Side-chain swaps in a nanobody designed against a Rhabditomorpha protein

The target is a U2A'/phosphoprotein 32 family A C-terminal domain-containing protein from Rhabditomorpha, possibly a single domain of it.

Target sequence: MLCYVKEYDMVRLTVELIDNAPQFINTVRERELNLRGYKIPVIENMGVTRDQFDVIDLTDNDVKRLDNLPLLKRLHTLYLHNNRVQ

Starting nanobody, numbered sequentially along the chain: QVKLEESGGGSVQAGGSLRLSCAASGHTYSLYIMGWFRQVPGKEREGVARIFSGDDSTWYADSVRDRFTISQDNAKNTVYLQMNSLKLEDTAIYYCTLVEIKDGSLHWRNAVWGQGTQVTVSS

Modelled complex:
């Protein structure tokens, strides 16, 4: 039996994705990286942020495990709403 | 209020091993991340390793990867850092931290910090 369903929407958290994602100064004057809604399944490559963000938003992705989530000195808030963390 | 009690620091020759422990008290019932930062006096602190209470997901700084191992005993709310093949540059004050995952968010500003334990590596 052949499987006709593919994971066409799976997106790796690549260096290129991080570099191209929206970055902005939010309403409380903190630097924020918007990684919402990419269907990212795995946290990786967070070192390319060079700890330049106070907030990273991973809302609406498919993250289940917190492997590779670094302890950064500047990053103080990570949003994981609507992921698969248990 | 959650408190962290650190132990296991001390002096060791390069190439040696130490095991740090961090016990949380105050009955943490939520999902949380515990881990370690280290700081050389006069420099900014850096993250070393951390572990997630829910499924043992981990992260290690590149400088300690394959030499340090973080583990946990969730029944005791305790994490352990096994530090092998210690180098002179591992000399620092090591701080345990705990941060809860609350409403789908991690807020390290609300982290609980230990008082720190000195690790000294000599040649």
């Amino acid at each position: 039996m052949l499987c006709y369903v593919k994971e066409y929407d799976m997106v790796r958290l690549t260096v290129e994705l991080i570099d191209n994602a929206p970055q902005f100064i939010n309403t409380v004057r903190e630097r924020e990286l918007n990684l919402r809604g990419y269907k990212i399944p795995v946290i990786e490559n967070m070192g390319v942020t060079r700890d330049q963000f106070d907030v990273i938003d991973l809302t609406d992705n498919d993250v289940k495990r917190l492997d590779n989530l670094p302890l950064l000195k500047r990053l103080h808030t990570l949003y994981l709403h609507n992921n698969r963390v248990q | 209020q959650v408190k962290l009690e650190e132990s296991g620091g001390g002096s060791v020759q390069a190439g040696g091993s130490l095991r740090l422990s961090c016990a949380a008290s105050g009955h943490t019932y939520s999902l949380y991340i515990m881990g370690w930062f280290r700081q050389v006096p006069g420099k900014e602190r850096e993250g070393v390793a951390r572990i997630f209470s829910g499924d043992d997901s981990t992260w290690y700084a590149d400088s300690v990867r394959d030499r340090f191992t973080i583990s946990q005993d969730n029944a005791k709310n305790t994490v352990y850092l096994q530090m092998n093949s210690l180098k002179l540059e591992d000399t620092a004050i090591y701080y345990c931290t705990l941060v809860e995952i609350k409403d789908g968010s991690l807020h390290w500003r609300n982290a609980v910090w230990g008082q720190g334990t000195q690790v000294t590596v000599s040649s």

All structures and binding effects described here are computed predictions, not measurements.

For the I101S variant, binding to the target probably deteriorates sharply relative to the starting design. The binder's Ile101, in CDR3, only grazes target Leu66, and serine makes no consistent contact. Nearby, binder Gly104 loses its backbone hydrogen bond to target His81, and binder His107 loses contact with target Thr77. The hydrophobic isoleucine may therefore support the shape of CDR3. The swap is dropped.

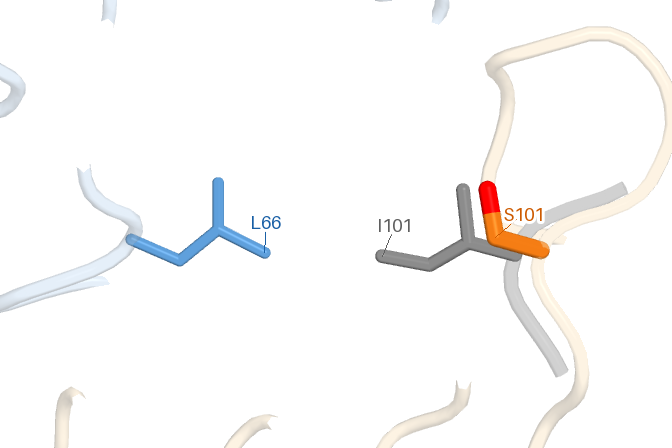
I101S is shown near target Leu66, with the old side chain gray, the new one orange and the target's residues blue. These views use one predicted model apiece and draw its polar contacts as dashes; a bond that most other predictions lack is treated as absent in the text.

In mutant S57Y, predicted binding is greatly diminished. The binder's Ser57, in CDR2, hydrogen-bonds to the backbone of target Leu66 and lies against Leu66 and Asp67. With tyrosine, no reliable complex is obtained. A small hydroxyl side chain can approach a backbone closely, whereas the ring probably has no room. Serine stays.

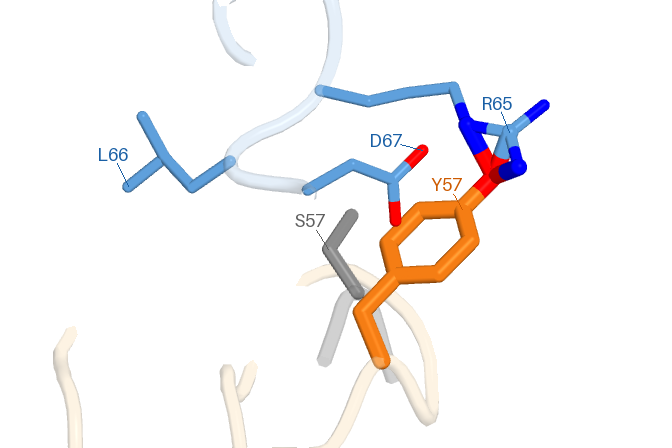
S57Y is shown with target Arg65, Leu66 and Asp67.

With G54T, the binder is predicted to hold the target more firmly. Its Gly54, in CDR2, hardly reaches target Gln86, whereas threonine rests against that residue and hydrogen-bonds to its backbone. Binder Ile33 and Arg50 also gain contact with target Leu66, and binder Ser57 with target Arg65, although binder Trp108 leaves target Thr77. The added hydroxyl plausibly anchors this loop. This becomes the best design so far.

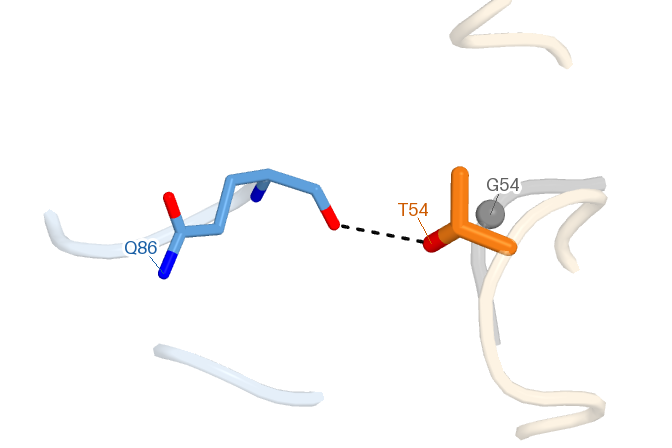
G54T is shown with target Gln86.

In the T58S variant, the modelled bond with the target is about as strong as in the best design so far. Binder residue 58, in CDR2, hydrogen-bonds to target Asp67 and Asn68 through its own backbone, and serine does the same. The missing methyl group thus seems to matter little. Threonine is retained.

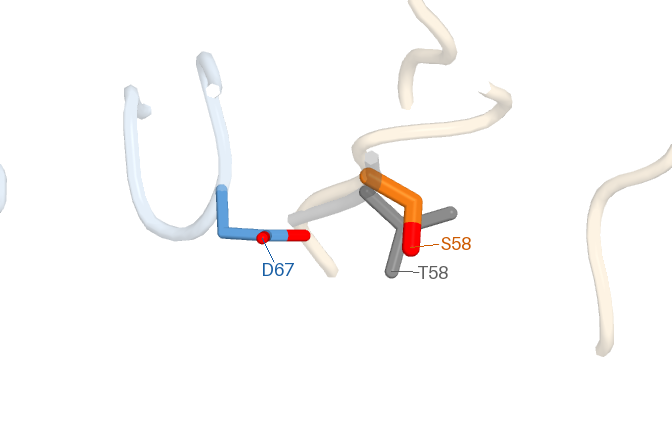
T58S is shown with target Asp67.

In the predictions, L106N appears to compromise binding severely. The binder's Leu106, in CDR3, pairs its backbone with that of Leu78, on a target strand, and lays its side chain against the same residue. The asparagine design yields no dependable placement on the target. A polar amide is probably a poor partner for this hydrophobic surface, and leucine is kept.

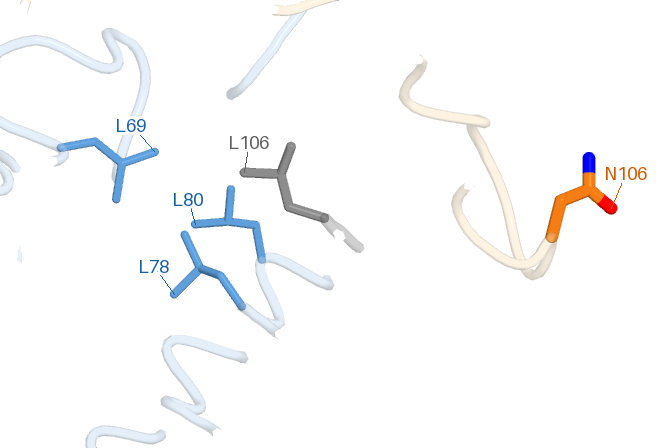
L106N, laid onto the earlier design's pose, is shown with target Leu69, Leu78 and Leu80.

For the variant combining G35F, R50M and F52R, binding probably deteriorates greatly. Beforehand, binder Gly35 in CDR1 just brushes target Leu71. In CDR2, Arg50 hydrogen-bonds to the backbone of target Leu66 and Leu69 and touches both, along with Leu71, while Phe52 covers target Leu66 and Val85. The new design cannot be positioned with any certainty. Added bulk, lost hydrogen bonds or a charge on a hydrophobic patch could each be responsible, and all the swaps are discarded.

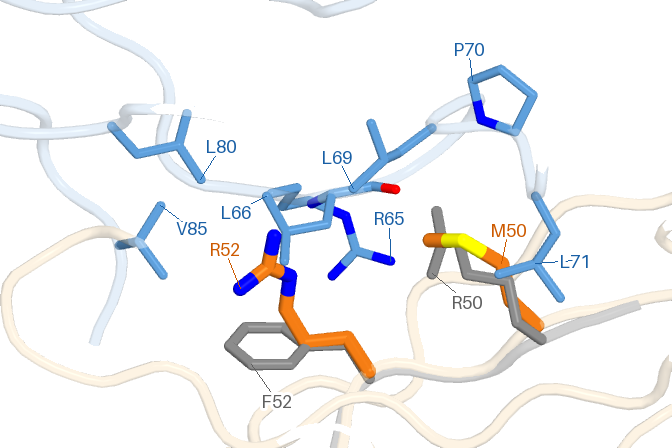
F52R and R50M, laid onto the earlier design's pose, are shown with target Arg65, Leu66, Leu69, Pro70, Leu71, Leu80 and Val85.

In the mutant carrying D55N, T58W and S105T, computed binding is much diminished. In the binder's CDR2, Asn55 keeps a backbone hydrogen bond to target Arg65 but loses the aspartate's salt bridge and packing, and Trp58 gives up the hydrogen bonds to target Asp67 and Asn68. In CDR3, Thr105 preserves the serine's hydrogen bond to target His81 and adds contact with target Tyr79. The CDR2 losses are the likelier cause, though no swap is isolated. None is carried forward.

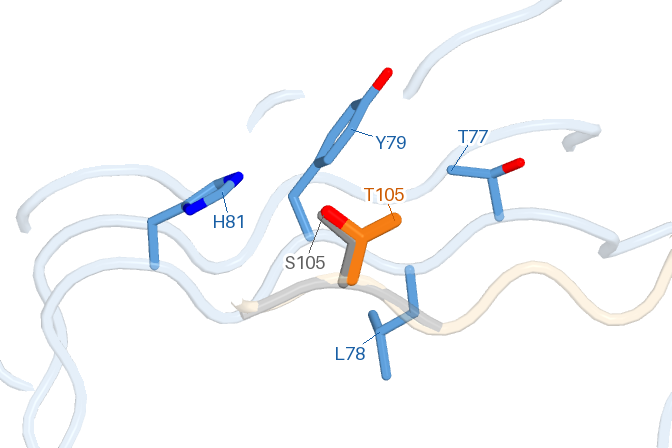
S105T is shown with target Thr77, Leu78, Tyr79 and His81.

With F52W, the binder is expected to hold the target far less firmly. Tryptophan at this CDR2 position meets target Leu66 and Val85 just as phenylalanine does, so the contacts do not explain the loss. The larger ring may fit the patch less comfortably. Phe52 remains.

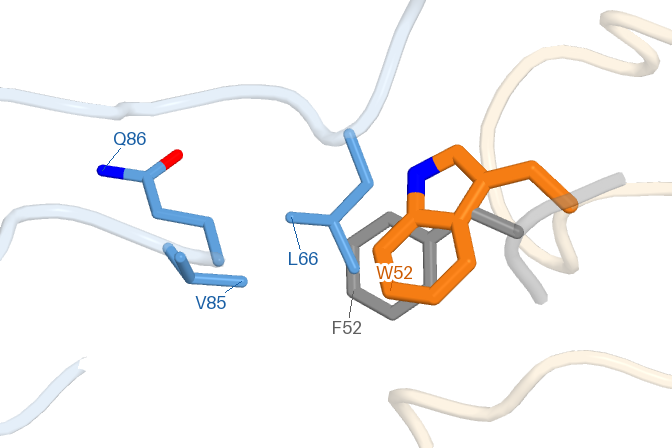
F52W is shown with target Leu66, Val85 and Gln86.

In the D55F variant, the predicted bond with the target is much weaker than in the best design so far. Phenylalanine in CDR2 leans on target Arg65 and Gln86, but loses both the salt bridge and the backbone hydrogen bond to Arg65. Neighboring binder Ser57 gains a hydrogen bond to target Asp67 while losing its packing against Arg65 and Leu66. Together with the design containing D55N, this suggests that the negative charge matters, and aspartate stays.

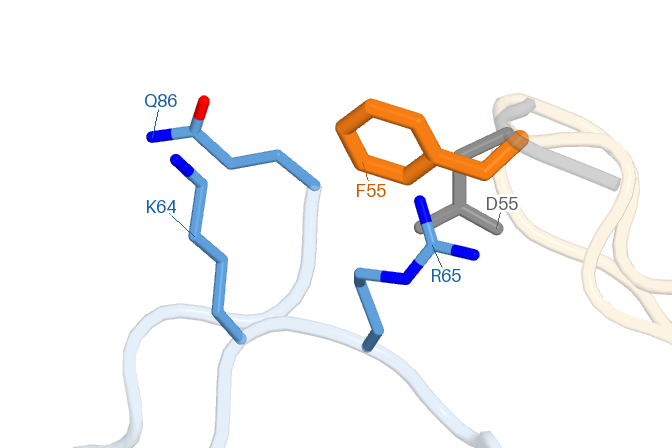
D55F is shown with target Lys64, Arg65 and Gln86.

According to the computation, L31Y appears to compromise binding. The binder's Leu31, in CDR1, sits against target Gln86, and so does tyrosine. However, binder Ile33 and Arg50 lose contact with target Leu66, so the larger side chain may shift the surrounding residues. The swap is not adopted.

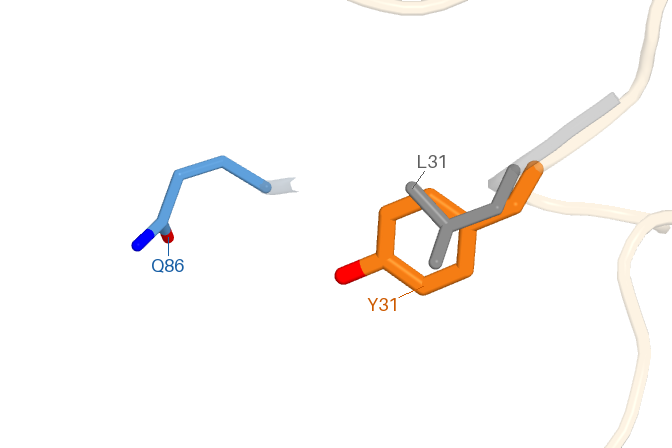
L31Y is shown with target Gln86.

For the L31I variant, binding probably deteriorates substantially. Isoleucine only skims target Gln86, and binder Arg50 and Ser57 lose contact with target Leu66 and Arg65, respectively. Isoleucine is as hydrophobic as leucine but branches closer to the backbone. Since tyrosine also fares poorly, this position seems to depend on leucine's particular shape, and Leu31 is retained.

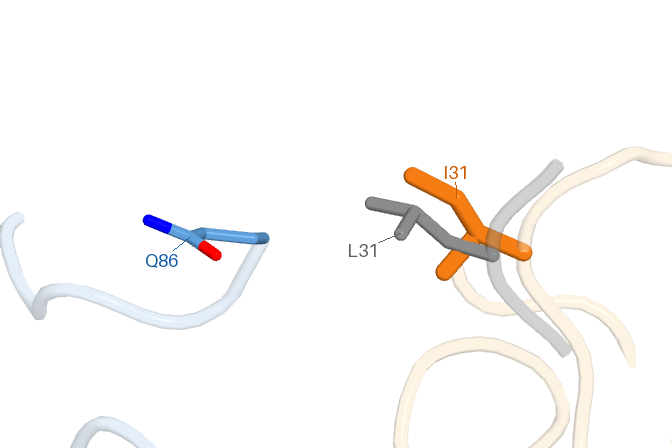
L31I is shown with target Gln86.

In mutant R109K, modelled binding is diminished. Both arginine and lysine at this CDR3 position form a salt bridge with target Glu30 and lie against target His76. The contacts offer no clear explanation, although arginine's broad, flat guanidinium group may suit these partners better than lysine's amine. Arginine is kept.

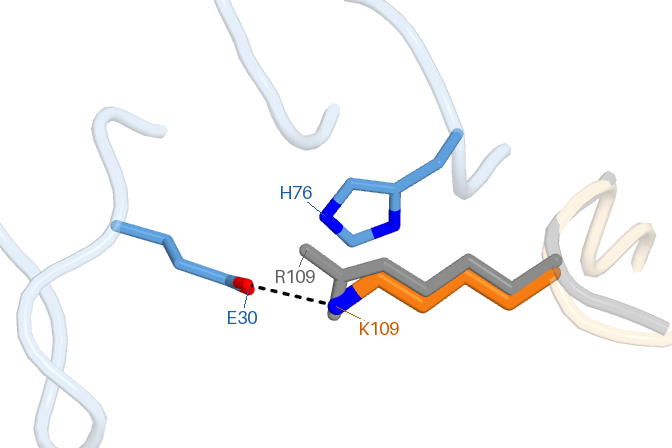
R109K is shown with target Glu30 and His76.

With W59L, the binder is predicted to hold the target much less firmly. Its Trp59, in CDR2, spans the target loop from Asn68 to Leu71. Leucine reaches the same residues, but binder Phe37 loses contact with target Leu71, Arg50 loses its packing against target Leu66, and Ser57 loses its hydrogen bond to the Leu66 backbone. The wide indole ring probably helps seat this whole face of the binder, and it stays.

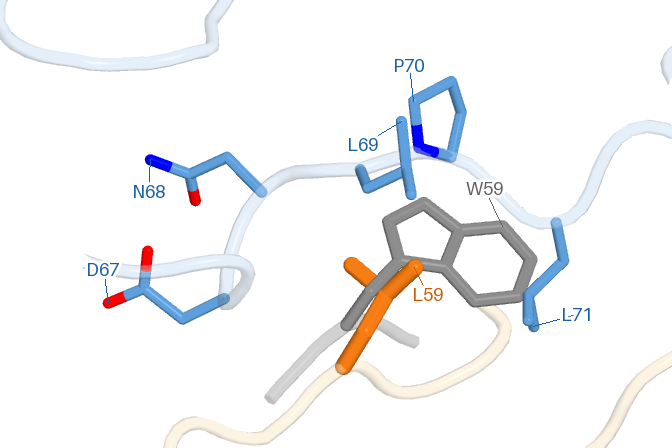
W59L is shown with target Asp67, Asn68, Leu69, Pro70 and Leu71.

In the G104D variant, the computed bond with the target is stronger than in the best design so far. Aspartate in CDR3 preserves the glycine's backbone hydrogen bonds to target Leu80 and His81 and adds packing against His81, though binder Arg50 loses its packing against target Leu66. A short polar side chain may complement the histidine while making the loop less flexible. G104D joins G54T in the best design so far.

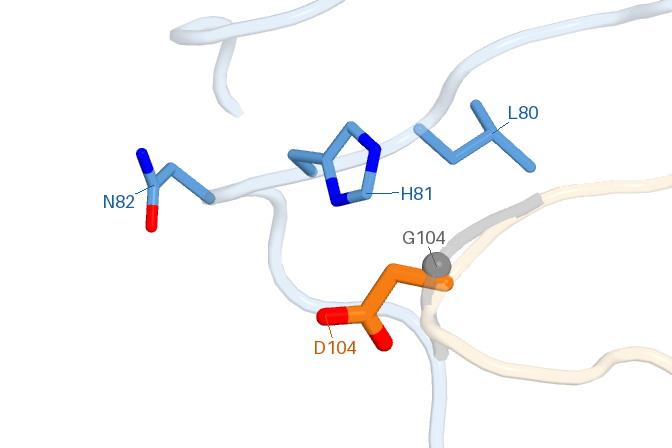
G104D is shown with target Leu80, His81 and Asn82.

In the predictions, the combination of I33L, R50S and T54S appears to boost binding. In the binder's CDR1, Leu33 trades contact with target Leu66 for a faint touch on Leu71. In CDR2, Ser50 keeps contact with target Leu71 but gives up the arginine's packing against Leu69 and its hydrogen bonds to the Leu66 and Leu69 backbone. Ser54 still hydrogen-bonds to the backbone of target Gln86, without the threonine's packing, and binder Ser105 gains contact with target Tyr79. These changes, mostly losses, do not account for the gain. Removing a bulky charge from among leucines may help, but no single swap can be credited. All are carried forward.

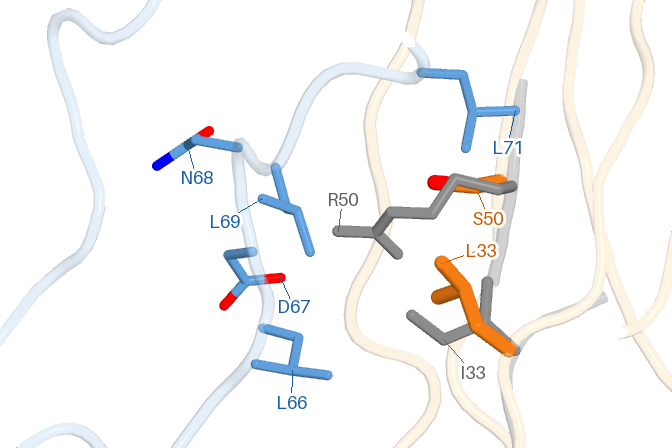
R50S and I33L are shown with target Leu66, Asp67, Asn68, Leu69 and Leu71.

For the variant combining D103K, D104E and S105L, binding probably deteriorates steeply. In the binder's CDR3, Lys103 loses the aspartate's backbone hydrogen bond to target His81. Glu104 still touches His81 and pairs with the backbone of target Leu80, but no longer with that of His81. Leu105 meets target Tyr79 as serine does. The larger side chains may together distort the turn beside His81, though their separate effects are unknown. The swaps are dropped.

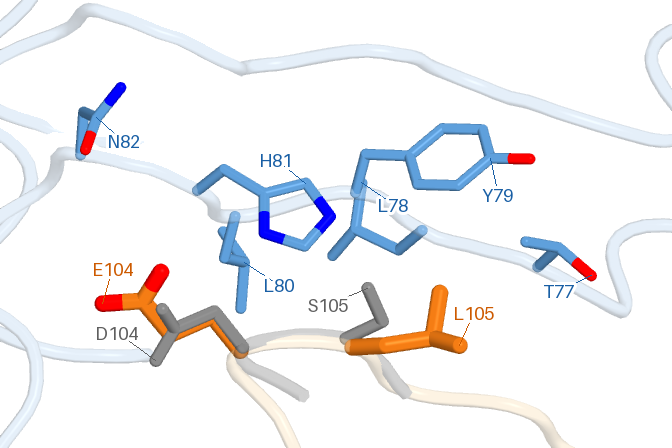
D104E and S105L are shown with target Thr77, Leu78, Tyr79, Leu80, His81 and Asn82.

The best design overall carries I33L, R50S, G54S and G104D relative to the start. It is predicted to bind far better than the starting nanobody, and its interface is modelled with confidence.

Final sequence: QVKLEESGGGSVQAGGSLRLSCAASGHTYSLYLMGWFRQVPGKEREGVASIFSSDDSTWYADSVRDRFTISQDNAKNTVYLQMNSLKLEDTAIYYCTLVEIKDDSLHWRNAVWGQGTQVTVSS

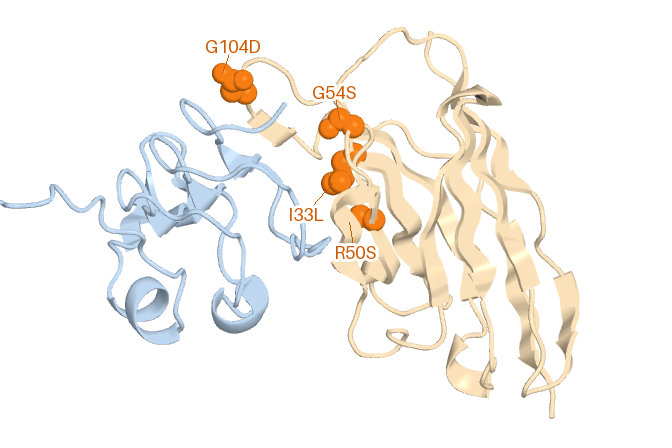
The whole final complex is shown with the target pale blue, the binder pale orange and the side chains that differ from the start as orange spheres.

The predictions favor a binder that follows the target's backbone with both CDR2 and CDR3. Around target residues 65 to 71, they favor binder Asp55 opposite Arg65, a small hydroxyl side chain at 57, threonine or serine at 58, and the aromatic Phe52 and Trp59 over the hydrophobic surface. Near target Gln86, they favor leucine at binder position 31 and a small hydrogen-bonding residue at 54. Ser50 and Leu33 are supported only as a set with Ser54.

Along target residues 76 to 81, the predictions favor aspartate at binder position 104 within a turn of short side chains, hydrophobic Leu106 against target Leu78, and Arg109 opposite target Glu30, with Ile101 apparently supporting the loop. Binder Phe37, Glu44, His107 and Trp108 also form part of the modelled interface but are never varied, so their preferences are untested. The predictions disfavor bulky rings at binder positions 55 and 57 and polar replacements at 101 and 106. They also caution against seemingly conservative swaps at 31, 52 and 109, where similar chemistry does not preserve the computed binding.